# Tuning an antibody against a YgiT-type zinc finger protein

The target was a YgiT-type zinc finger protein from Chloroflexota.

Target sequence: MNEHVCRTCGGPLEAQRVTRLQQYAGHWYLIENVPALVCRQCGEQYFTPDAHDLVVDLVSGGGEPVRTEMVAVYDAERSST

Starting antibody Fv, with heavy and light chains each numbered sequentially: VH: QVQLQQSRAELARPGASVKMSCKASGYTFTSLLIQWVKQRPGQALEWIGYIITRSGITKNNQKFKDKATLTADKSSSTAYMQLSSLTSDDSAVYYCARDLTWDSYWGQGTTLTVSS VL: DIVLTQSPAILSVTPGDSVSLSCRASQSVILILHWYQQRSHESPRLLITYALSLGSGIPSRFSGNGSGTDFTLNINSVETEDFGMYFCQQSSEYPYTFGGGTKLEIK

This is the structural model for those sequences.
């Protein structure tokens, strides 16, 4: 194979900047413009160690967000009525 | 425009320490990390480590763990590298670089000469 | 540590020639391999990121390809400003490492 394949589905990988969803200490964060390899077939994302360290630093160190968003939260046991 | 301005050449004696600087401009200093690289004549480039400039957290190549200390000053938008216990093997050009991805920028290098 | 082996060590060409430079990794780096140019007395300059993607402002005569351990930098129709050193670098795992370089020189 001329390109490295996705570990999840075997599809081809492509370099992109993505919005990464990161959970830390019970909260969810969106980190925009993170470099990643993205599987063109299944969408799985792979990050370099330094990209991961930067993401963790932002969410764990209380970095100043550029904005905040309201998200709807649904409970599948209750909201299905 | 993005610039990384490194401090001028250093001449040092064995056993001394030197601290070189990398001043950033043209972007938000605290938004990315600063990488440090060593280049000796006729040898491969060596990755020293990086510093996350917002928090001061570092990742060092184990080879340089006791040699290089990376710091940053947010108020002056300047990253620093201190080299300790200098030997002739530390004679090299040292580069700082903003990130190694799509918009990578490198400083002009600081030459260190360690002479006995 | 991941060892990157570049070949040839020296490549002598005439402007207008097309060339290919090789970088081989001791283990798979996926696509997390980058190519740099360093002209004489200058700092390194990013050419190709993630094996395949042109760096910002880099001319299209440069291109990259490769698979898990074998990577190639191509320069179509070498120009006089292209002479210098070329390095590959991996950021797949710590410690990050560089290849030994290929010197592109005028014949």
């Amino acid at each position: 194979m001329n390109e490295h394949v996705c570990r999840t589905c075997g599809g081809p990988l492509e370099a992109q900047r993505v919005t990464r969803l990161q959970q830390y200490a019970g909260h969810w964060y969106l980190i925009e413009n993170v470099p990643a390899l993205v599987c063109r077939q299944c969408g799985e994302q792979y990050f370099t160690p330094d990209a991961h360290d930067l993401v963790v630093d932002l969410v764990s160190g209380g970095g100043e967000p550029v904005r905040t968003e309201m998200v709807a939260v649904y409970d599948a046991e209750r909201s299905s009525t | 425009q993005v610039q990384l301005q490194q401090s001028r050449a250093e001449l040092a004696r064995p056993g001394a320490s030197v601290k070189m600087s990398c001043k950033a401009s043209g972007y938000t200093f605290t938004s990315l990390l600063i990488q440090w690289v060593k280049q000796r004549p006729g040898q491969a480039l060596e990755w020293i480590g990086y510093i996350i400039t917002r928090s001061g957290i570092t990742k060092n190549n184990q080879k340089f763990k006791d040699k290089a200390t990376l710091t940053a000053d947010k108020s002056s938008s300047t990253a620093y590298m201190q080299l300790s216990s200098l030997t002739s093997d530390d004679s090299a050009v040292y580069y700082c670089a903003r990130d190694l991805t799509w918009d990578s920028y490198w400083g002009q290098g600081t030459t260190l000469t360690v002479s006995s | 540590d991941i060892v990157l082996t570049q070949s040839p060590a020296i490549l002598s060409v005439t402007p207008g020639d097309s060339v290919s430079l090789s970088c081989r990794a001791s283990q798979s780096v996926i696509l997390i391999l980058h190519w740099y140019q360093q002209r004489s007395h200058e700092s390194p300059r990013l050419l190709i990121t993630y094996a395949l993607s042109l760096g910002s402002g880099i001319p299209s005569r440069f291109s990259g390809n490769g698979s898990g351990t074998d990577f190639t930098l191509n320069i179509n129709s070498v120009e006089t400003e292209d002479f210098g050193m070329y390095f590959c670098q991996q950021s797949s795992e710590y410690p990050y490492t560089f290849g030994g370089g290929t010197k592109l020189e005028i014949k």

All structures and outcomes were computational predictions, with nothing measured in a lab.

## 1. Light serine 92 to arginine

Light Ser92, in CDR-L3, only grazed target Pro49. With arginine there, the mutant ranked about level with the starting design, which remained the incumbent, or best design so far.

The longer side chain found no new partner, which may explain the flat result. Elsewhere, heavy Arg54 lost a hydrogen bond to the backbone of target Asp57.

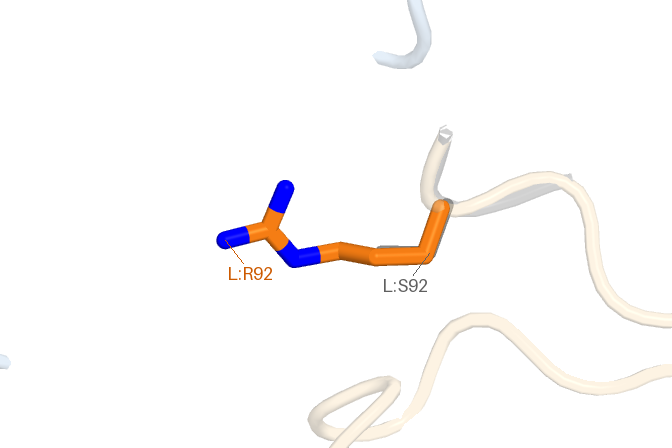
Light serine 92 to arginine, with the old side chain gray and the new one orange; target residues are blue in close-ups, but none was near enough to draw here. The close-ups each come from a single predicted structure, whose polar contacts are dashed; the text goes by what most predictions agree on, which may be fewer bonds.

## 2. Heavy tryptophan 102 to aspartate

In CDR-H3, heavy Trp102 rested against Ala15 and Gln16 on a target strand. Substituting aspartate left predicted binding essentially unchanged, and tryptophan stayed.

Heavy Asp102 gave up the packing but formed a salt bridge with target Arg17. One kind of contact probably paid for the loss of the other.

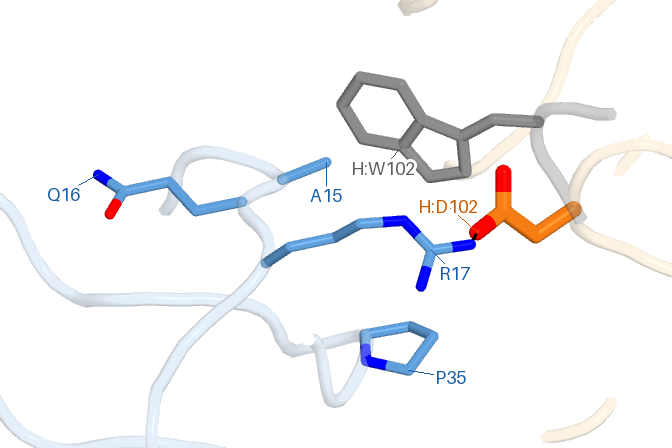
Heavy tryptophan 102 to aspartate, with target Ala15, Gln16, Arg17 and Pro35.

## 3. Heavy glutamine 35 to arginine

Heavy Gln35, in CDR-H1, made only faint contact with target Asp50. Arginine was computed to be neutral and was not kept.

It formed a salt bridge with target Asp50, and heavy Ser31 and light Ile30 gained contacts too. However, heavy Arg54 lost its salt bridge and backbone hydrogen bond to target Asp57, and light Tyr50 came off target Thr48. The gains and losses may have cancelled.

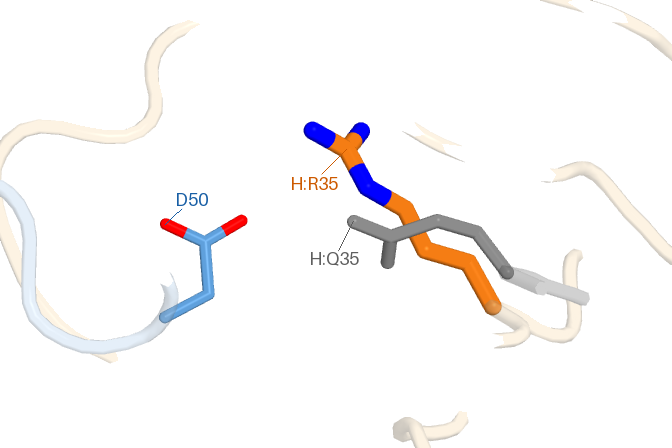
Heavy glutamine 35 to arginine, beside target Asp50.

## 4. Heavy tyrosine 50 to phenylalanine

Heavy Tyr50, in CDR-H2, lay against Asp50 of a target helix and hydrogen-bonded to target Asp53. The phenylalanine mutant ranked about the same, so the incumbent stood.

The ring still packed, but removing the hydroxyl removed the hydrogen bond. That bond seemed dispensable, perhaps because light Tyr94 also engaged target Asp53 and now added a bond to the backbone of target Pro49.

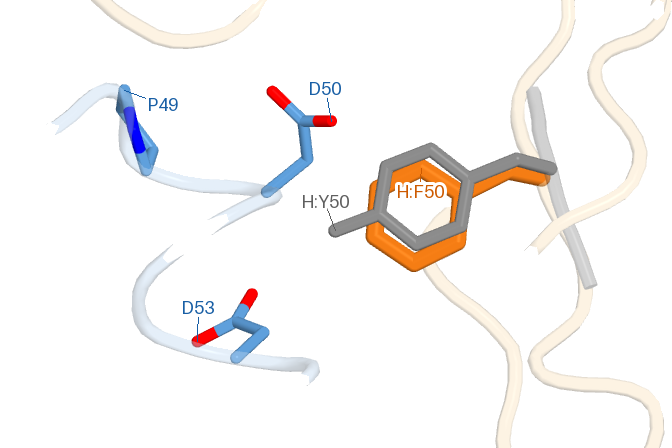
Heavy tyrosine 50 to phenylalanine, with target Pro49, Asp50 and Asp53.

## 5. Light isoleucine 32 to phenylalanine

Light Ile32, in CDR-L1, touched target Leu37 and Thr48. Phenylalanine was predicted to improve binding, and this mutant became the incumbent.

The ring kept those contacts and extended to target Tyr46 and Phe47. A broad aromatic side chain likely covered this largely hydrophobic patch more fully than isoleucine could. Nearby, light Tyr50 lost contact with target Thr48, while light Tyr94 gained a hydrogen bond to the backbone of target Pro49.

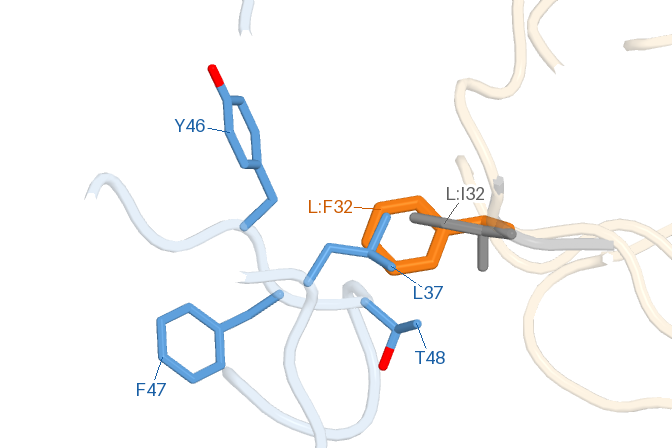
Light isoleucine 32 to phenylalanine, among target Leu37, Tyr46, Phe47 and Thr48.

## 6. Heavy isoleucine 52 to leucine

In the new incumbent, heavy Ile52 of CDR-H2 leaned on target Asp57. Leucine made no appreciable difference to predicted binding and was set aside.

It reached target Asp53 and Leu54 as well, and heavy Leu100 gained packing on the same helix. Against that, heavy Arg54 left target Gly63, and heavy Asp103 lost a salt bridge with target Arg17. The substitution seemed only to redistribute contacts.

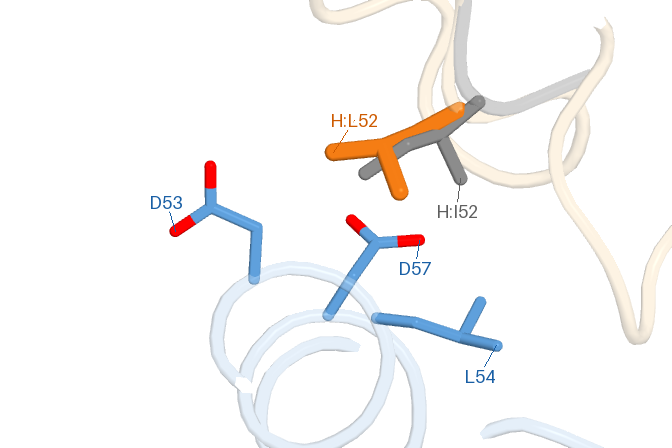
Heavy isoleucine 52 to leucine, with target Asp53, Leu54 and Asp57.

## 7. Light serine 92 to aspartate

Light Ser92 still did little more than brush target Pro49. The aspartate mutant was predicted to bind more tightly and took over as incumbent, carrying light Phe32 with it.

Light Asp92 formed a salt bridge with Arg7 in a target loop, and light Ile30 gained contact with target Leu13. Complementary charge was the likely reason, which would also explain why arginine at this position had offered nothing.

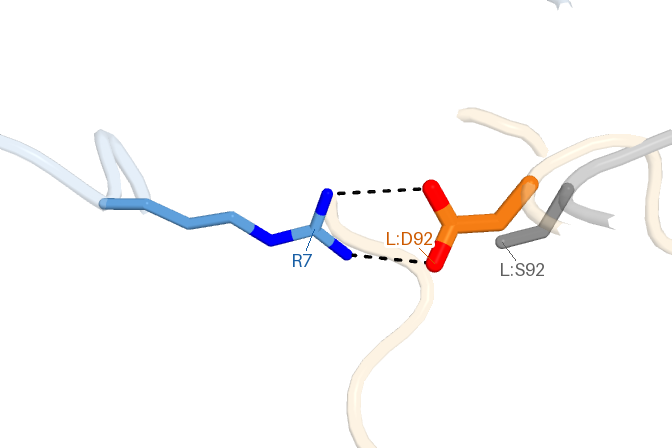
Light serine 92 to aspartate, beside target Arg7.

## 8. Light tyrosine 50 to serine

Light Tyr50, in CDR-L2, covered target Ala15, Pro35 and Leu37. With serine in its place, the design ranked much as before, and tyrosine was retained.

Serine only skimmed target Ala15 and Leu37, so the ring appeared not to be essential. Other shifts may have evened things out: heavy Ile52 gained target Leu54, and heavy Trp102 traded target Gln16 for Ala36, although heavy Asp103 lost its bridge to target Arg17.

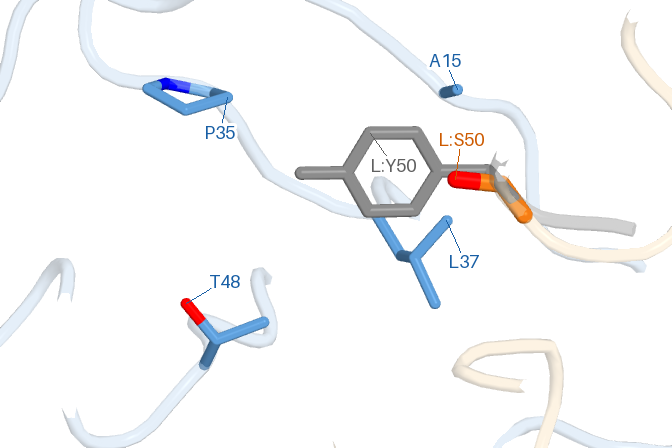
Light tyrosine 50 to serine, with target Ala15, Pro35, Leu37 and Thr48.

## 9. Light isoleucine 30 to glutamate

Light Ile30, in CDR-L1, sat among target Val5, Arg7, Leu13, Leu37 and Tyr46. Predicted binding was far weaker with glutamate, and the incumbent held.

Light Glu30 lost that packing and formed a salt bridge with target Arg7, while light Asp92 lost its own bridge to the same residue. The mutant had apparently surrendered a hydrophobic anchor merely to change the arginine's partner. A new hydrogen bond from heavy Gln35 to target Asp50 did not compensate.

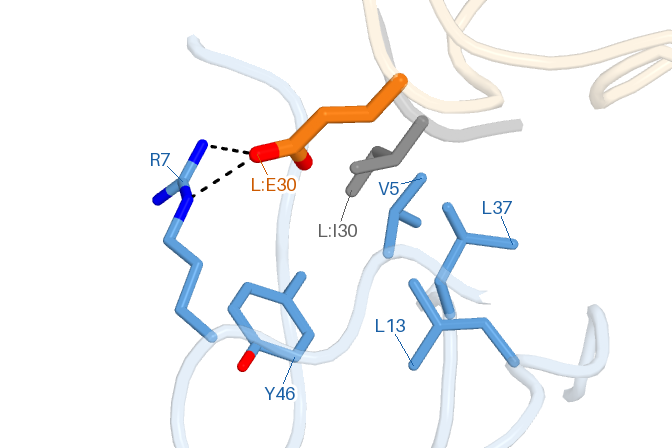
Light isoleucine 30 to glutamate, among target Val5, Arg7, Leu13, Leu37 and Tyr46.

## 10. Light aspartate 92 to glycine

The incumbent's light Asp92 was paired with target Arg7. The glycine mutant ranked worse, so aspartate stayed.

Glycine managed only slight contact with target Pro49. The salt bridge disappeared, as did the contact between light Ile30 and target Leu13. This reversed the gains of mutant 7, suggesting that the benefit there came from adding a carboxylate rather than from removing serine.

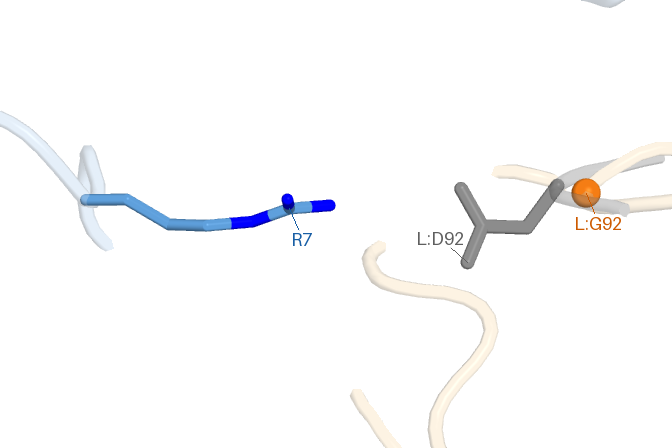
Light aspartate 92 to glycine, beside target Arg7.

## 11. Light isoleucine 30 to valine

This substitution trimmed one carbon from light Ile30, which contacted target Val5, Arg7, Leu13, Leu37 and Tyr46. It was computed to be strongly unfavorable and was dropped.

Valine scarcely reached target Leu13 and Leu37, and a hydrogen bond gained between heavy Gln35 and target Asp50 again fell short. Read alongside glutamate, this suggested that the site needed both a nonpolar side chain and enough length to fill it. Even a conservative substitution could be costly.

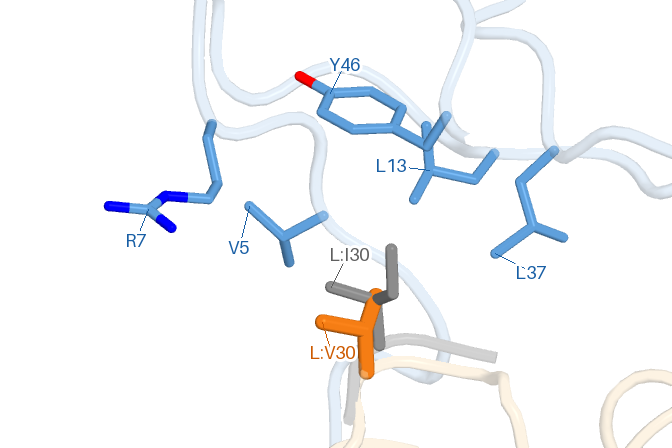
Light isoleucine 30 to valine, among target Val5, Arg7, Leu13, Leu37 and Tyr46.

## 12. Heavy threonine 101 to alanine

Heavy Thr101, in CDR-H3, had touched target Pro35 in the starting design but had no consistent partner in the incumbent. Predicted binding was stronger with alanine, which joined light Phe32 and Asp92 in a new incumbent.

Heavy Ala101 settled against target Pro35. Light Leu31 gained contact with target Glu3, and light framework residue Ser67 hydrogen-bonded to the backbone of target Asn2. Heavy Leu33 lost target Leu54, and heavy Asp103 lost its bridge to target Arg17. The smaller side chain may have let the antibody seat itself differently.

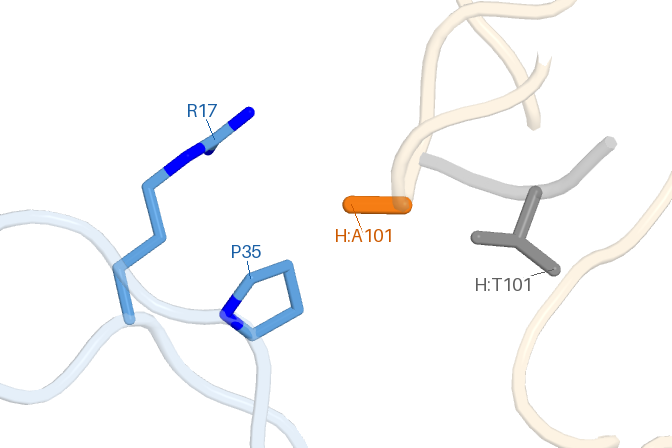
Heavy threonine 101 to alanine, with target Arg17 and Pro35.

## 13. Heavy isoleucine 52 to leucine

Heavy Ile52 now lay against both Asp53 and Asp57 of the target. In this updated background, leucine again ranked about level and was not adopted.

It added target Leu54, while other contacts came and went, including the loss of a hydrogen bond from light Tyr94 to the backbone of target Asp50. Either isomer seemed to suit this stretch of helix.

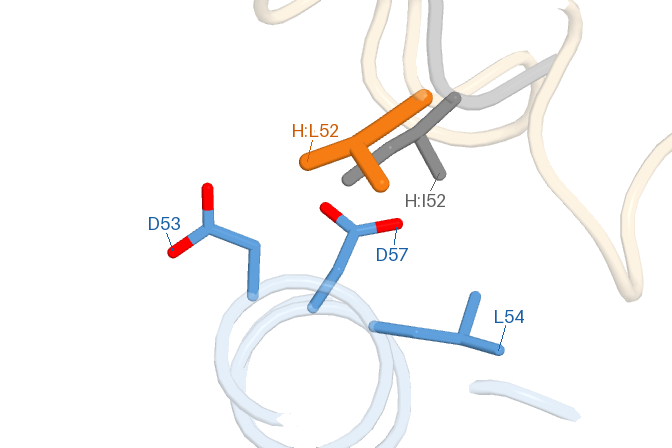
Heavy isoleucine 52 to leucine, alongside target Asp53, Leu54 and Asp57.

## 14. Heavy arginine 54 to tryptophan

Heavy Arg54, in CDR-H2, formed a salt bridge with target Asp57. Tryptophan was predicted to impair binding severely, and arginine stayed.

The indole lay against target Gly62 and Gly63 and hydrogen-bonded to the backbone of the former. The salt bridge was gone, as were hydrogen bonds from light Ser28 to target Arg7 and light Ser67 to target Asn2. Losing a positive charge beside an acidic helix probably hurt. Yet mutant 3 had lost the same bridge without a net penalty, so the bulky ring may also have disturbed the wider fit.

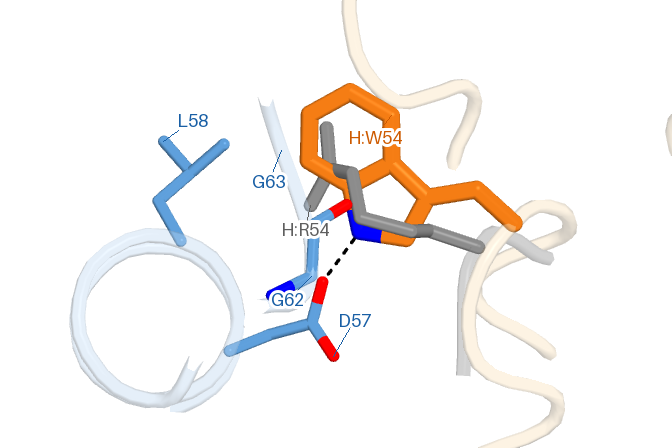
Heavy arginine 54 to tryptophan, with target Asp57, Leu58, Gly62 and Gly63.

## 15. Light tyrosine 50 to glutamate

Light Tyr50 now rested on target Ala15 and Leu37. The glutamate mutant was predicted to bind far more weakly, leaving the incumbent in place.

Glutamate made only marginal contact with those residues, and light Leu31 lost target Glu3. Serine had shed similar packing harmlessly in an earlier background, so charge was the likelier problem. A carboxylate is costly to hold beside a nonpolar surface without a partner.

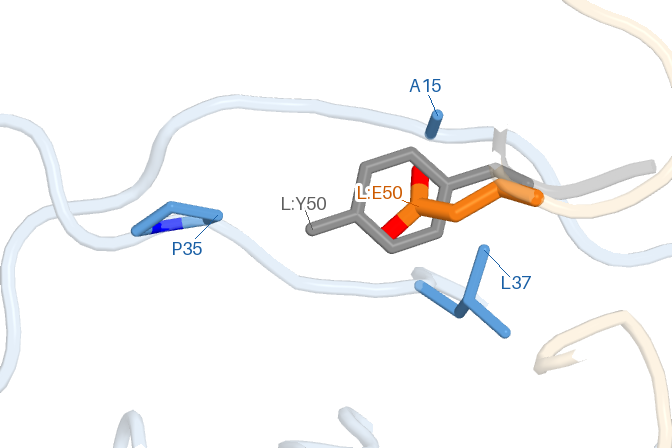
Light tyrosine 50 to glutamate, with target Ala15, Pro35 and Leu37.

## The final design and what the predictions favored

The best design was mutant 12, which combined light isoleucine 32 to phenylalanine, light serine 92 to aspartate and heavy threonine 101 to alanine. It ranked far better than the start, and its interface was predicted with confidence.

Final sequence: VH: QVQLQQSRAELARPGASVKMSCKASGYTFTSLLIQWVKQRPGQALEWIGYIITRSGITKNNQKFKDKATLTADKSSSTAYMQLSSLTSDDSAVYYCARDLAWDSYWGQGTTLTVSS VL: DIVLTQSPAILSVTPGDSVSLSCRASQSVILFLHWYQQRSHESPRLLITYALSLGSGIPSRFSGNGSGTDFTLNINSVETEDFGMYFCQQSDEYPYTFGGGTKLEIK

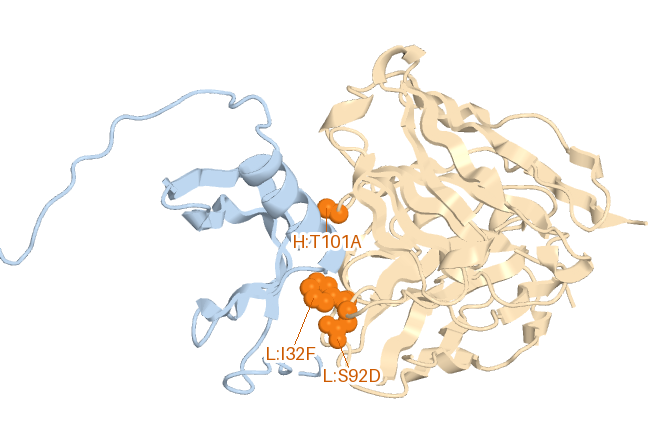
The whole final complex, with the target pale blue, the antibody pale orange and the side chains that differ from the start as orange spheres.

The predictions favored close hydrophobic coverage of the target surface around Leu13, Leu37 and Tyr46, with isoleucine's reach at light 30 and an aromatic ring at light 32. They also favored complementary charges: aspartate at light 92 for target Arg7, and arginine at heavy 54 for target Asp57. At heavy 101, a small alanine suited the approach to target Pro35. Light Tyr94, light Tyr96 and heavy Ser55 hydrogen-bonded to the acidic helix, though none was tested by substitution.

There was latitude for phenylalanine at heavy 50, leucine at heavy 52, aspartate at heavy 102 and serine at light 50. The changes to avoid, by these predictions, were shortening light 30, placing a negative charge at light 30 or light 50, removing the acid at light 92, and exchanging heavy Arg54 for a bulky aromatic. An added salt bridge helped when existing contacts survived, and brought no predicted gain when it came at their expense.